Side-chain changes in a minibinder for a polysaccharide biosynthesis domain-containing protein

The target was a polysaccharide biosynthesis domain-containing protein from Rhabditida.

Target sequence: MSDIATQFNDAQNYINDPNIEIAWAIKASEYSSVHMNILMSVETTKLKLNKFQDDVYKYFREVFPDMDVFEINEVKLKGENKEKWRQFCEHFKETVDDYNFGTMLRIKADGIYDEANTIITQKVIFLAIEGARNIEGINEKFKEKYKLLYNQNNSDGNA

Starting binder sequence: MRERLKILFEKIKDGSLSKSERKFYKKEIKLVLLKFNDAELKEIRREFVDEQYKNVSGIGPNFN

This is the structural model for those sequences.
């Protein structure tokens, strides 16, 4: 059996140079920190995650009209919706730079990035889910909770 | 956590890793990195990412 299950992070069969993996992991963590700082600082219902956000959101709700974006169902993401998500991401192959690169995505929208609330997924899936969380007002609703959780996590500096 | 990160970086550089072991360590590195604040992440990038690799990942989501 091929390693198809890992392909969404390696969709173009790039070389797995460990120095590239390390650089990439640090970049993903920096982006997650930038993301939370932005969510705490701006009116998130007007936040644009990229210049194609309206196209991404429109297509997301065409493909997934009723998906709950508050909490990610990881079982469905890797199971029954896996092929729909793969096709969704391929739709933006020529539009979103690095469309298939892995990034961190919060499982529940009322939390920050921590070990219990983080999955690794493709960039386009992040843009669809977090874009919907912005447009549908979910991130704005929990902004003050993020500020509390984020300051506790950073000031403690512990695991 | 800085010492655990160093160990994980050493593990991922092991050329004998299976694909499943490499996937496990890649995930663990990302989860450990979540424990660091912005200033610490910048120092980790400067310490562990050679200059030739600083542009290796393109741009993540456009948060700017």
């Amino acid at each position: 059996m091929s390693d198809i299950a890992t392909q969404f992070n390696d969709a173009q069969n790039y070389i797995n140079d460990p120095n590239i993996e390390i650089a990439w992991a640090i970049k993903a963590s920096e982006y997650s920190s930038v993301h939370m700082n932005i969510l705490m600082s701006v009116e998130t219902t007007k936040l644009k995650l990229n210049k194609f956000q309206d196209d991404v959101y429109k297509y997301f709700r065409e493909v997934f009209p009723d998906m709950d974006v508050f909490e990610i169902n990881e079982v469905k993401l890797k199971g029954e919706n896996k092929e729909k998500w793969r096709q969704f991401c391929e739709h933006f192959k020529e539009t979103v730079d690095d469309y298939n690169f892995g990034t961190m995505l919060r499982i529940k929208a009322d939390g920050i990035y921590d070990e219990a609330n983080t999955i690794i997924t493709q960039k386009v899936i992040f843009l669809a889910i977090e874009g919907a969380r912005n447009i549908e007002g979910i991130n704005e609703k929990f902004k003050e909770k993020y500020k509390l959780l984020y300051n506790q996590n950073n000031s403690d500096g512990n695991a | 956590m800085r010492e655990r990160l160093k160990i994980l970086f050493e593990k991922i550089k092991d050329g004998s890793l299976s694909k499943s072991e490499r996937k496990f360590y890649k995930k663990e590195i990302k989860l450990v990195l979540l424990k660091f604040n912005d200033a610490e992440l910048k120092e980790i990038r400067r310490e562990f990412v050679d200059e030739q690799y600083k542009n290796v990942s393109g741009i993540g989501p456009n948060f700017n």

Every structure and binding outcome here was computed, and none was measured.

1. Following Ile12Trp, the complex was predicted to be less stable. In the binder's first helix, Ile12 had rested against target Glu21 and Ile22. With tryptophan there, the binder could not be placed reliably, which suggested that the indole was too large for the space. The starting design remained the parent sequence.

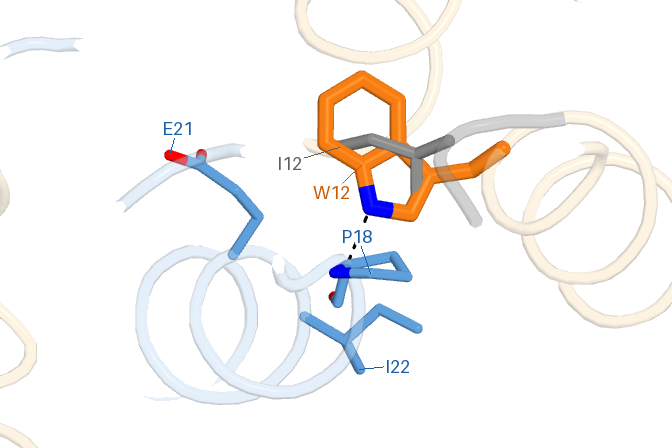
Ile12Trp, with the old side chain in gray, the new one in orange, and target Pro18, Glu21 and Ile22 in blue. Here and below, any dashes link polar atoms that lie close in one sampled model; the text goes by what most predictions agree on, which may be fewer bonds.

2. Relative to the parent sequence, Gly60Val gave a roughly equivalent predicted binder. Gly60, in the binder's C-terminal loop, had only grazed target Tyr31 and Lys123. Valine leaned on Tyr31, but binder Pro61 left that ring and binder Lys30 left target Ala25. Gain and loss may have cancelled, and the change was not kept.

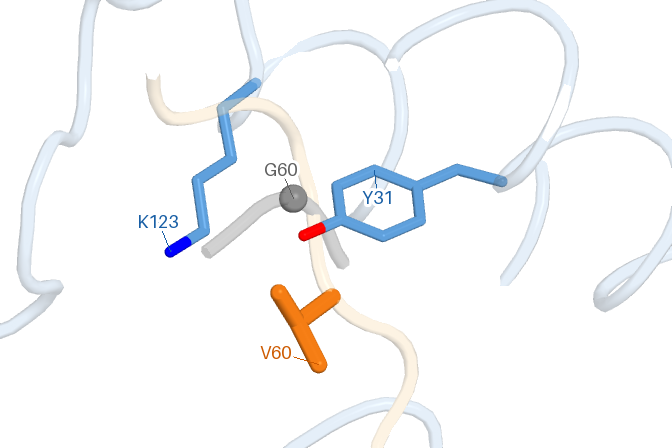
Gly60Val beside target Tyr31 and Lys123.

3. With Leu34Arg, modelled binding dropped. Leu34, in the second helix, had nestled among target Met104, Asp114 and Thr118, whereas the variant had no dependable placement. Despite the nearby acid, this spot apparently suited a compact hydrophobic group better than a long, charged one. Leucine stayed.

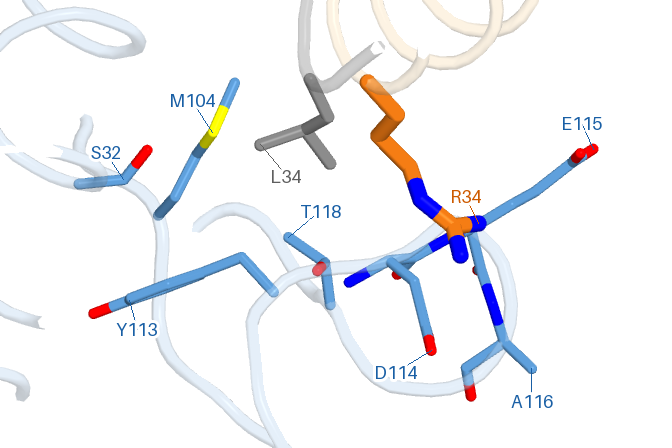
Leu34Arg laid onto the earlier pose, near target Met104, Asp114 and Thr118.

4. After Asn62Ser, the computed complex was about equally stable. Loop residue Asn62 had shared a backbone-to-backbone hydrogen bond with target Leu49. Serine found no lasting partner, and binder Ile12 and Lys30 parted from target Glu21 and Ala25, respectively. The contacts did not explain why these losses cost so little. The parent sequence was retained.

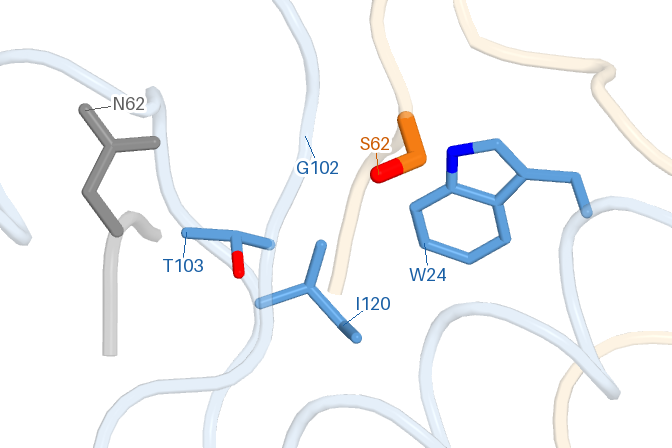
Asn62Ser, with the old binder laid onto the new pose, near target Trp24, Gly102, Thr103 and Ile120.

5. Compared with the parent sequence, Arg22Lys, Tyr53Asp and Gly60Ile made a poorer predicted binder. Binder Arg22 and Gly60 had scarcely reached the target, but loop residue Tyr53 had hydrogen-bonded to target Asp17 and lain against Asn19 and Ile20. No convincing complex emerged. Replacing that ring with an acid beside Asp17 was a plausible cause, although this step did not isolate it. All three changes were discarded.

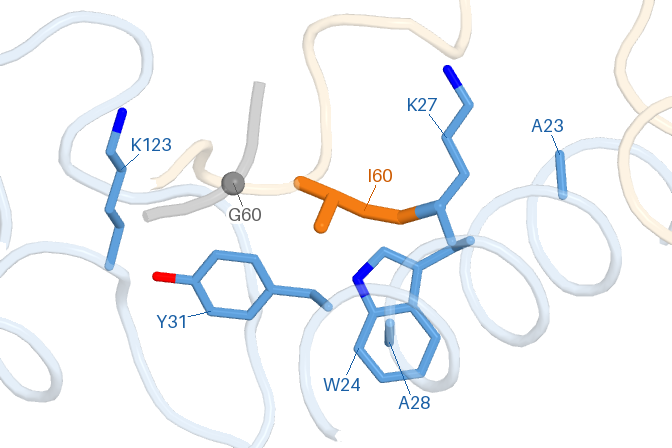
Gly60Ile with target Trp24, Lys27, Tyr31 and Lys123.

6. When Lys13Tyr, Lys26Asn and Asn37Tyr were tried together, modelled binding fell. Binder Lys13 had touched target Pro18, binder Lys26 had formed a salt bridge with target Glu21, and binder Asn37 had met target Asn154. The variant's position was uncertain, and it was set aside. Neutral asparagine could not have kept the charge pair, but either tyrosine might also have contributed.

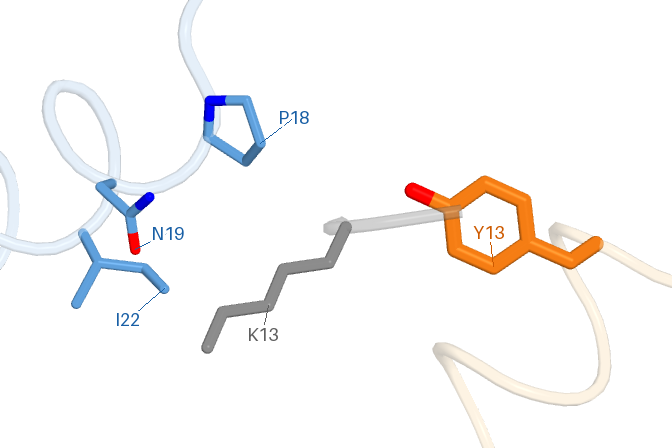
Lys13Tyr laid onto the earlier pose, beside target Pro18, Asn19 and Ile22.

7. Following Ile59Tyr, the complex was predicted to be more stable. Ile59, in the C-terminal loop, had merely brushed target Tyr31. Tyrosine lay along target Lys27, Ala28 and Tyr31 and hydrogen-bonded to the backbone of Lys27 and Tyr31. A broad ring with a polar tip probably helped fasten the loop to this target helix. The variant became the parent sequence.

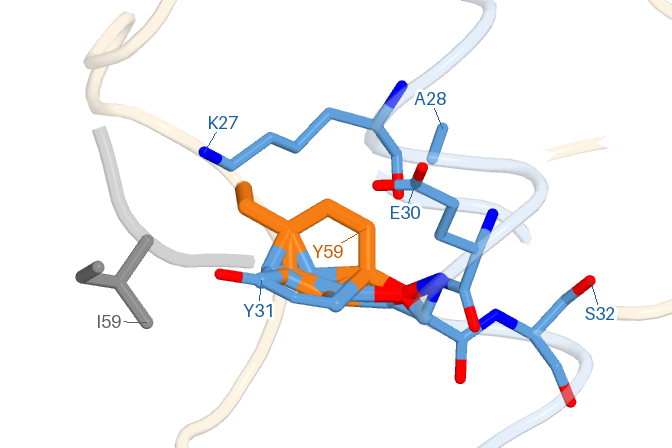
Ile59Tyr, with the old binder laid onto the new pose, near target Lys27, Ala28 and Tyr31.

8. Against the new parent sequence, Arg45Phe, Tyr53Asp and Phe63Leu made a far poorer predicted binder. Arg45, in the third helix, had paired with target Glu30, binder Tyr53 had bonded to target Asp17, and binder Phe63 had sat among target Val34, His35, Ile38 and Leu49. The variant lacked a credible placement and was dropped. Removing a salt bridge and two aromatic contacts at once left the blame unassigned.

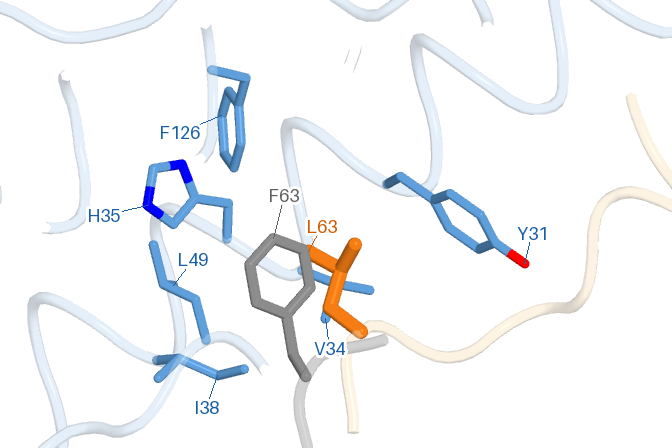
Phe63Leu laid onto the earlier pose, among target Val34, His35, Ile38 and Leu49.

9. With Val49Tyr, modelled binding fell sharply. Val49, just beyond the third helix, had fitted against target Ala23, and the variant settled into no trustworthy arrangement. Contact with an alanine implied a close approach to the target backbone, probably too close for a large ring. Valine was kept.

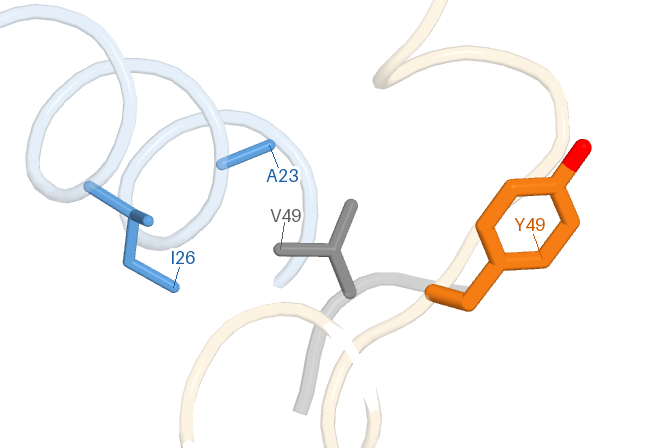
Val49Tyr beside target Ala23 and Ile26.

10. After Leu31Lys, the computed complex was far more stable. Leu31, in the second helix, had touched target Glu115 without answering its charge. Lysine preserved the contact and added a salt bridge. The binder also shifted: its Lys27 replaced its Lys35 as a partner of Glu115, its Lys13 reached target Ile22, and its Leu34 gained a backbone hydrogen bond to target Asn153. Better charge matching seemed to outweigh the packing lost at target Thr118 and Ile120. The change was carried forward.

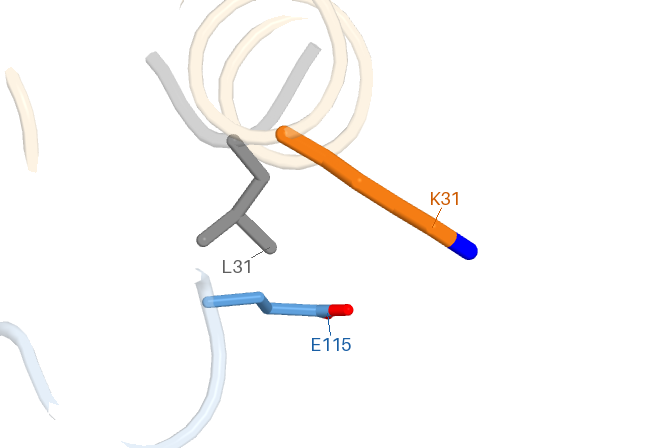
Leu31Lys beside target Glu115.

11. Relative to this parent sequence, Lys35Ser gave a poorer predicted binder. In the shifted pose, Lys35 of the second helix had hydrogen-bonded to target Asn153 and formed a salt bridge with Asp156. Serine only skimmed that region, presumably lacking both the reach and the charge. The change was not adopted.

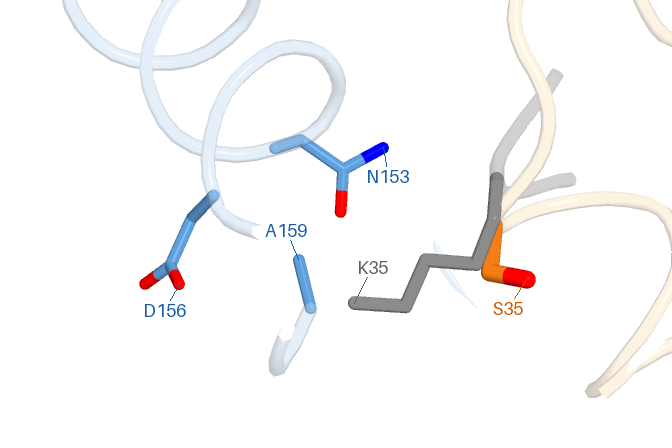
Lys35Ser with target Asn153, Asp156 and Ala159.

12. When Ile29Val, Val49Ser and Asn62Tyr were combined, modelled binding declined. Binder position 29 stayed marginal to target Ala25, Ser49 still met target Ala23, and position 62 moved from target Ile15 to Trp24. Elsewhere, binder Lys27 and Lys35 lost their salt bridges, and binder Ile12 left target Ile22. These losses may have outweighed new contacts to target Lys27 and Ser33, but no single change could be blamed. None was kept.

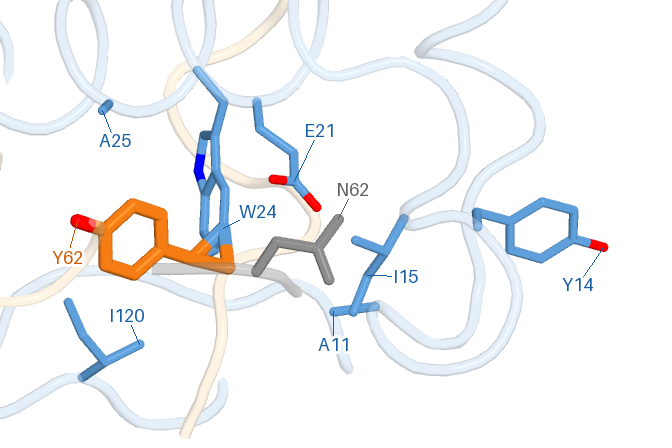
Asn62Tyr with target Tyr14, Ile15 and Trp24.

13. Following Phe9Val, the complex was predicted to be much less stable. Phe9, in the first helix, had spanned target Ile22 and Ile26, whereas valine reached only Ile22. The salt bridges of binder Lys27 and Lys35 also disappeared. The ring probably both covered a hydrophobic patch and steadied the binder's orientation. Phenylalanine remained.

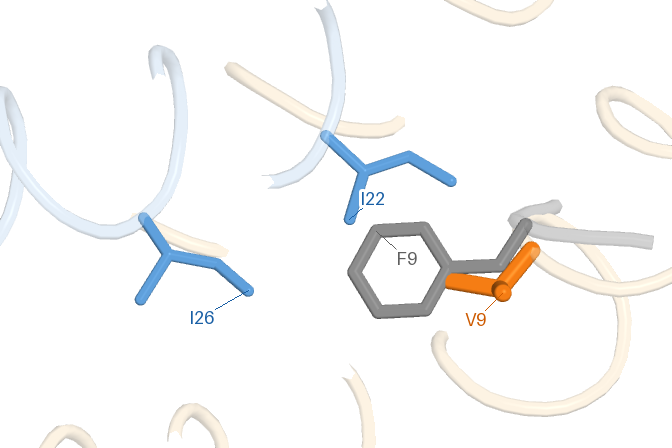
Phe9Val beside target Ile22 and Ile26.

14. Compared with the parent sequence, Leu33His, Asn55Phe and Tyr59Leu made a much poorer predicted binder. Binder Leu33 had covered target Ala25 and Ile26, binder Asn55 had lacked a steady partner, and binder Tyr59 had by now settled among target Tyr31, Phe101, Thr103 and Lys123. The variant could not be positioned with confidence and was discarded. A polar histidine on a hydrophobic patch and the loss of the tyrosine ring were both reasonable suspects, neither tested alone.

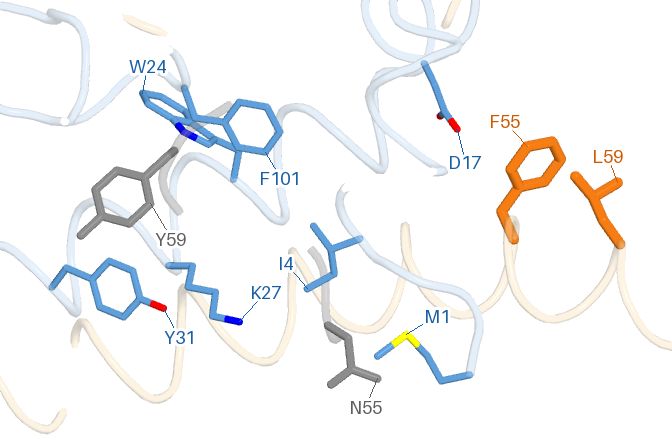
Tyr59Leu and Asn55Phe laid onto the earlier pose, with target Trp24, Lys27, Tyr31 and Phe101.

15. With Lys35Tyr, modelled binding dropped. Tyrosine gave up lysine's links to target Asn153 and Asp156 and only grazed Glu115. The binder shifted, and its Lys26 and Lys27 lost their salt bridges to target Glu21 and Glu115. Since small and large neutral replacements had both fared worse, positive charge seemed to matter here. Lysine stayed.

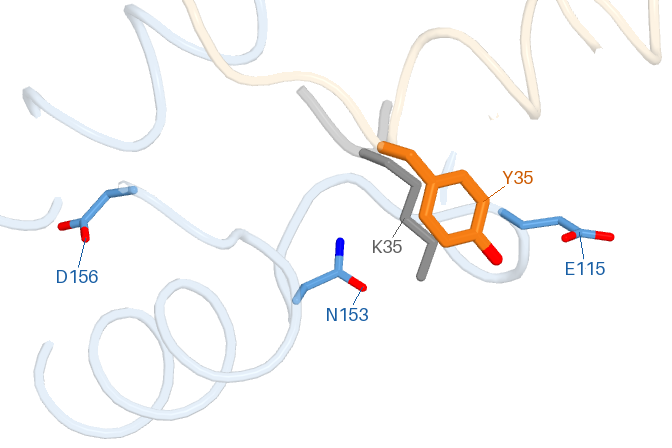
Lys35Tyr with target Glu115, Asn153 and Asp156.

16. After Lys31Tyr, the computed complex was less stable. Tyrosine still lay against target Glu115 but could not form a salt bridge, and binder Lys27 and Lys35 lost theirs too. As with the earlier leucine, uncharged packing appeared to serve less well beside this acid. The parent sequence was unchanged.

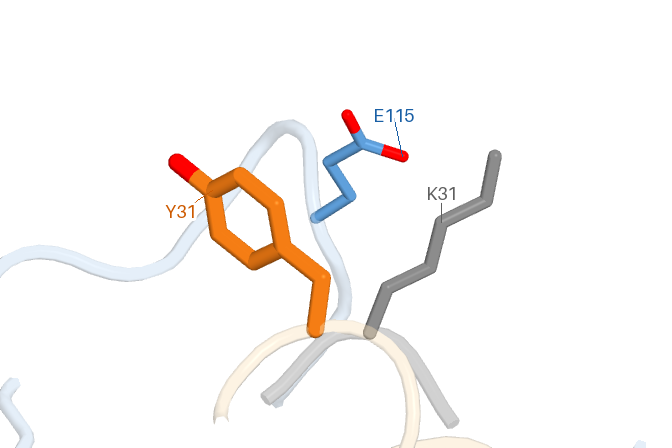
Lys31Tyr beside target Glu115.

17. Relative to the parent sequence, Lys26Arg, Asp38Leu and Asp50Pro made a better predicted binder. Binder Arg26 kept the salt bridge to target Glu21 and added packing against it. In the third helix, Leu38 gave up a hydrogen bond to target Asn37, retained contacts with Ser33 and Val34, and reached Glu30. Loop residue Pro50 just brushed target Asn19, where aspartate had made no steady contact. Removing an acid near Glu30 may have helped, but the credit could not be divided. All three changes were kept.

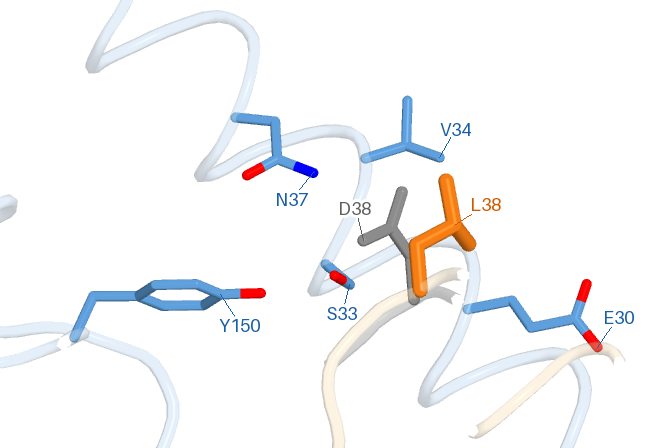
Asp38Leu among target Glu30, Ser33, Val34, Asn37 and Tyr150.

The best design carried Lys26Arg, Leu31Lys, Asp38Leu, Asp50Pro and Ile59Tyr. Its interface was confidently modelled, and it was predicted to bind far better than the start.

Final binder sequence: MRERLKILFEKIKDGSLSKSERKFYRKEIKKVLLKFNLAELKEIRREFVPEQYKNVSGYGPNFN

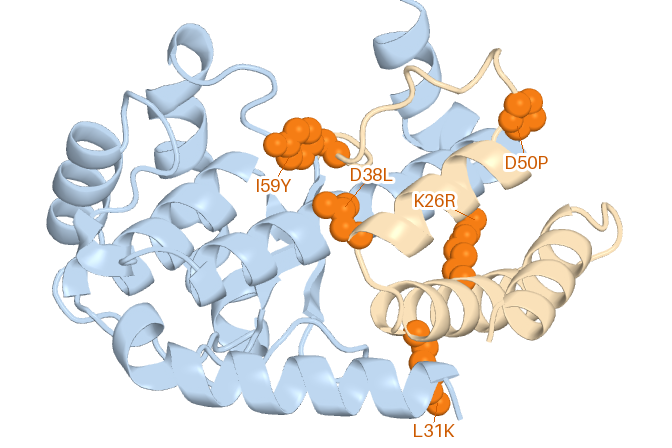
The whole final complex, with the target pale blue, the binder pale orange, and side chains differing from the start as orange spheres.

The predictions favored a hydrophobic center flanked by positive charge. Binder Phe9, Ile12, Leu33 and Val49 covered the target helix bearing Ile22, Ala23, Ala25 and Ile26, with a large ring preferred at position 9 and compact aliphatic groups at 12 and 49. Long, basic side chains suited binder positions 26, 27, 31 and 35, opposite target Glu21, Glu115 and Asp156. The evidence was clearest at 31 and 35, although in the final model Lys31 only rested against Glu115 while binder Lys27 held the salt bridge. In the binder's loop, tyrosine was favored at 59. Support for its Tyr53, Leu33, Leu38 and Arg45 came only from combined changes.

The predictions argued against bulky rings at binder positions 12 and 49, a small side chain at 9, arginine in place of Leu34, and neutral residues at 31 or 35.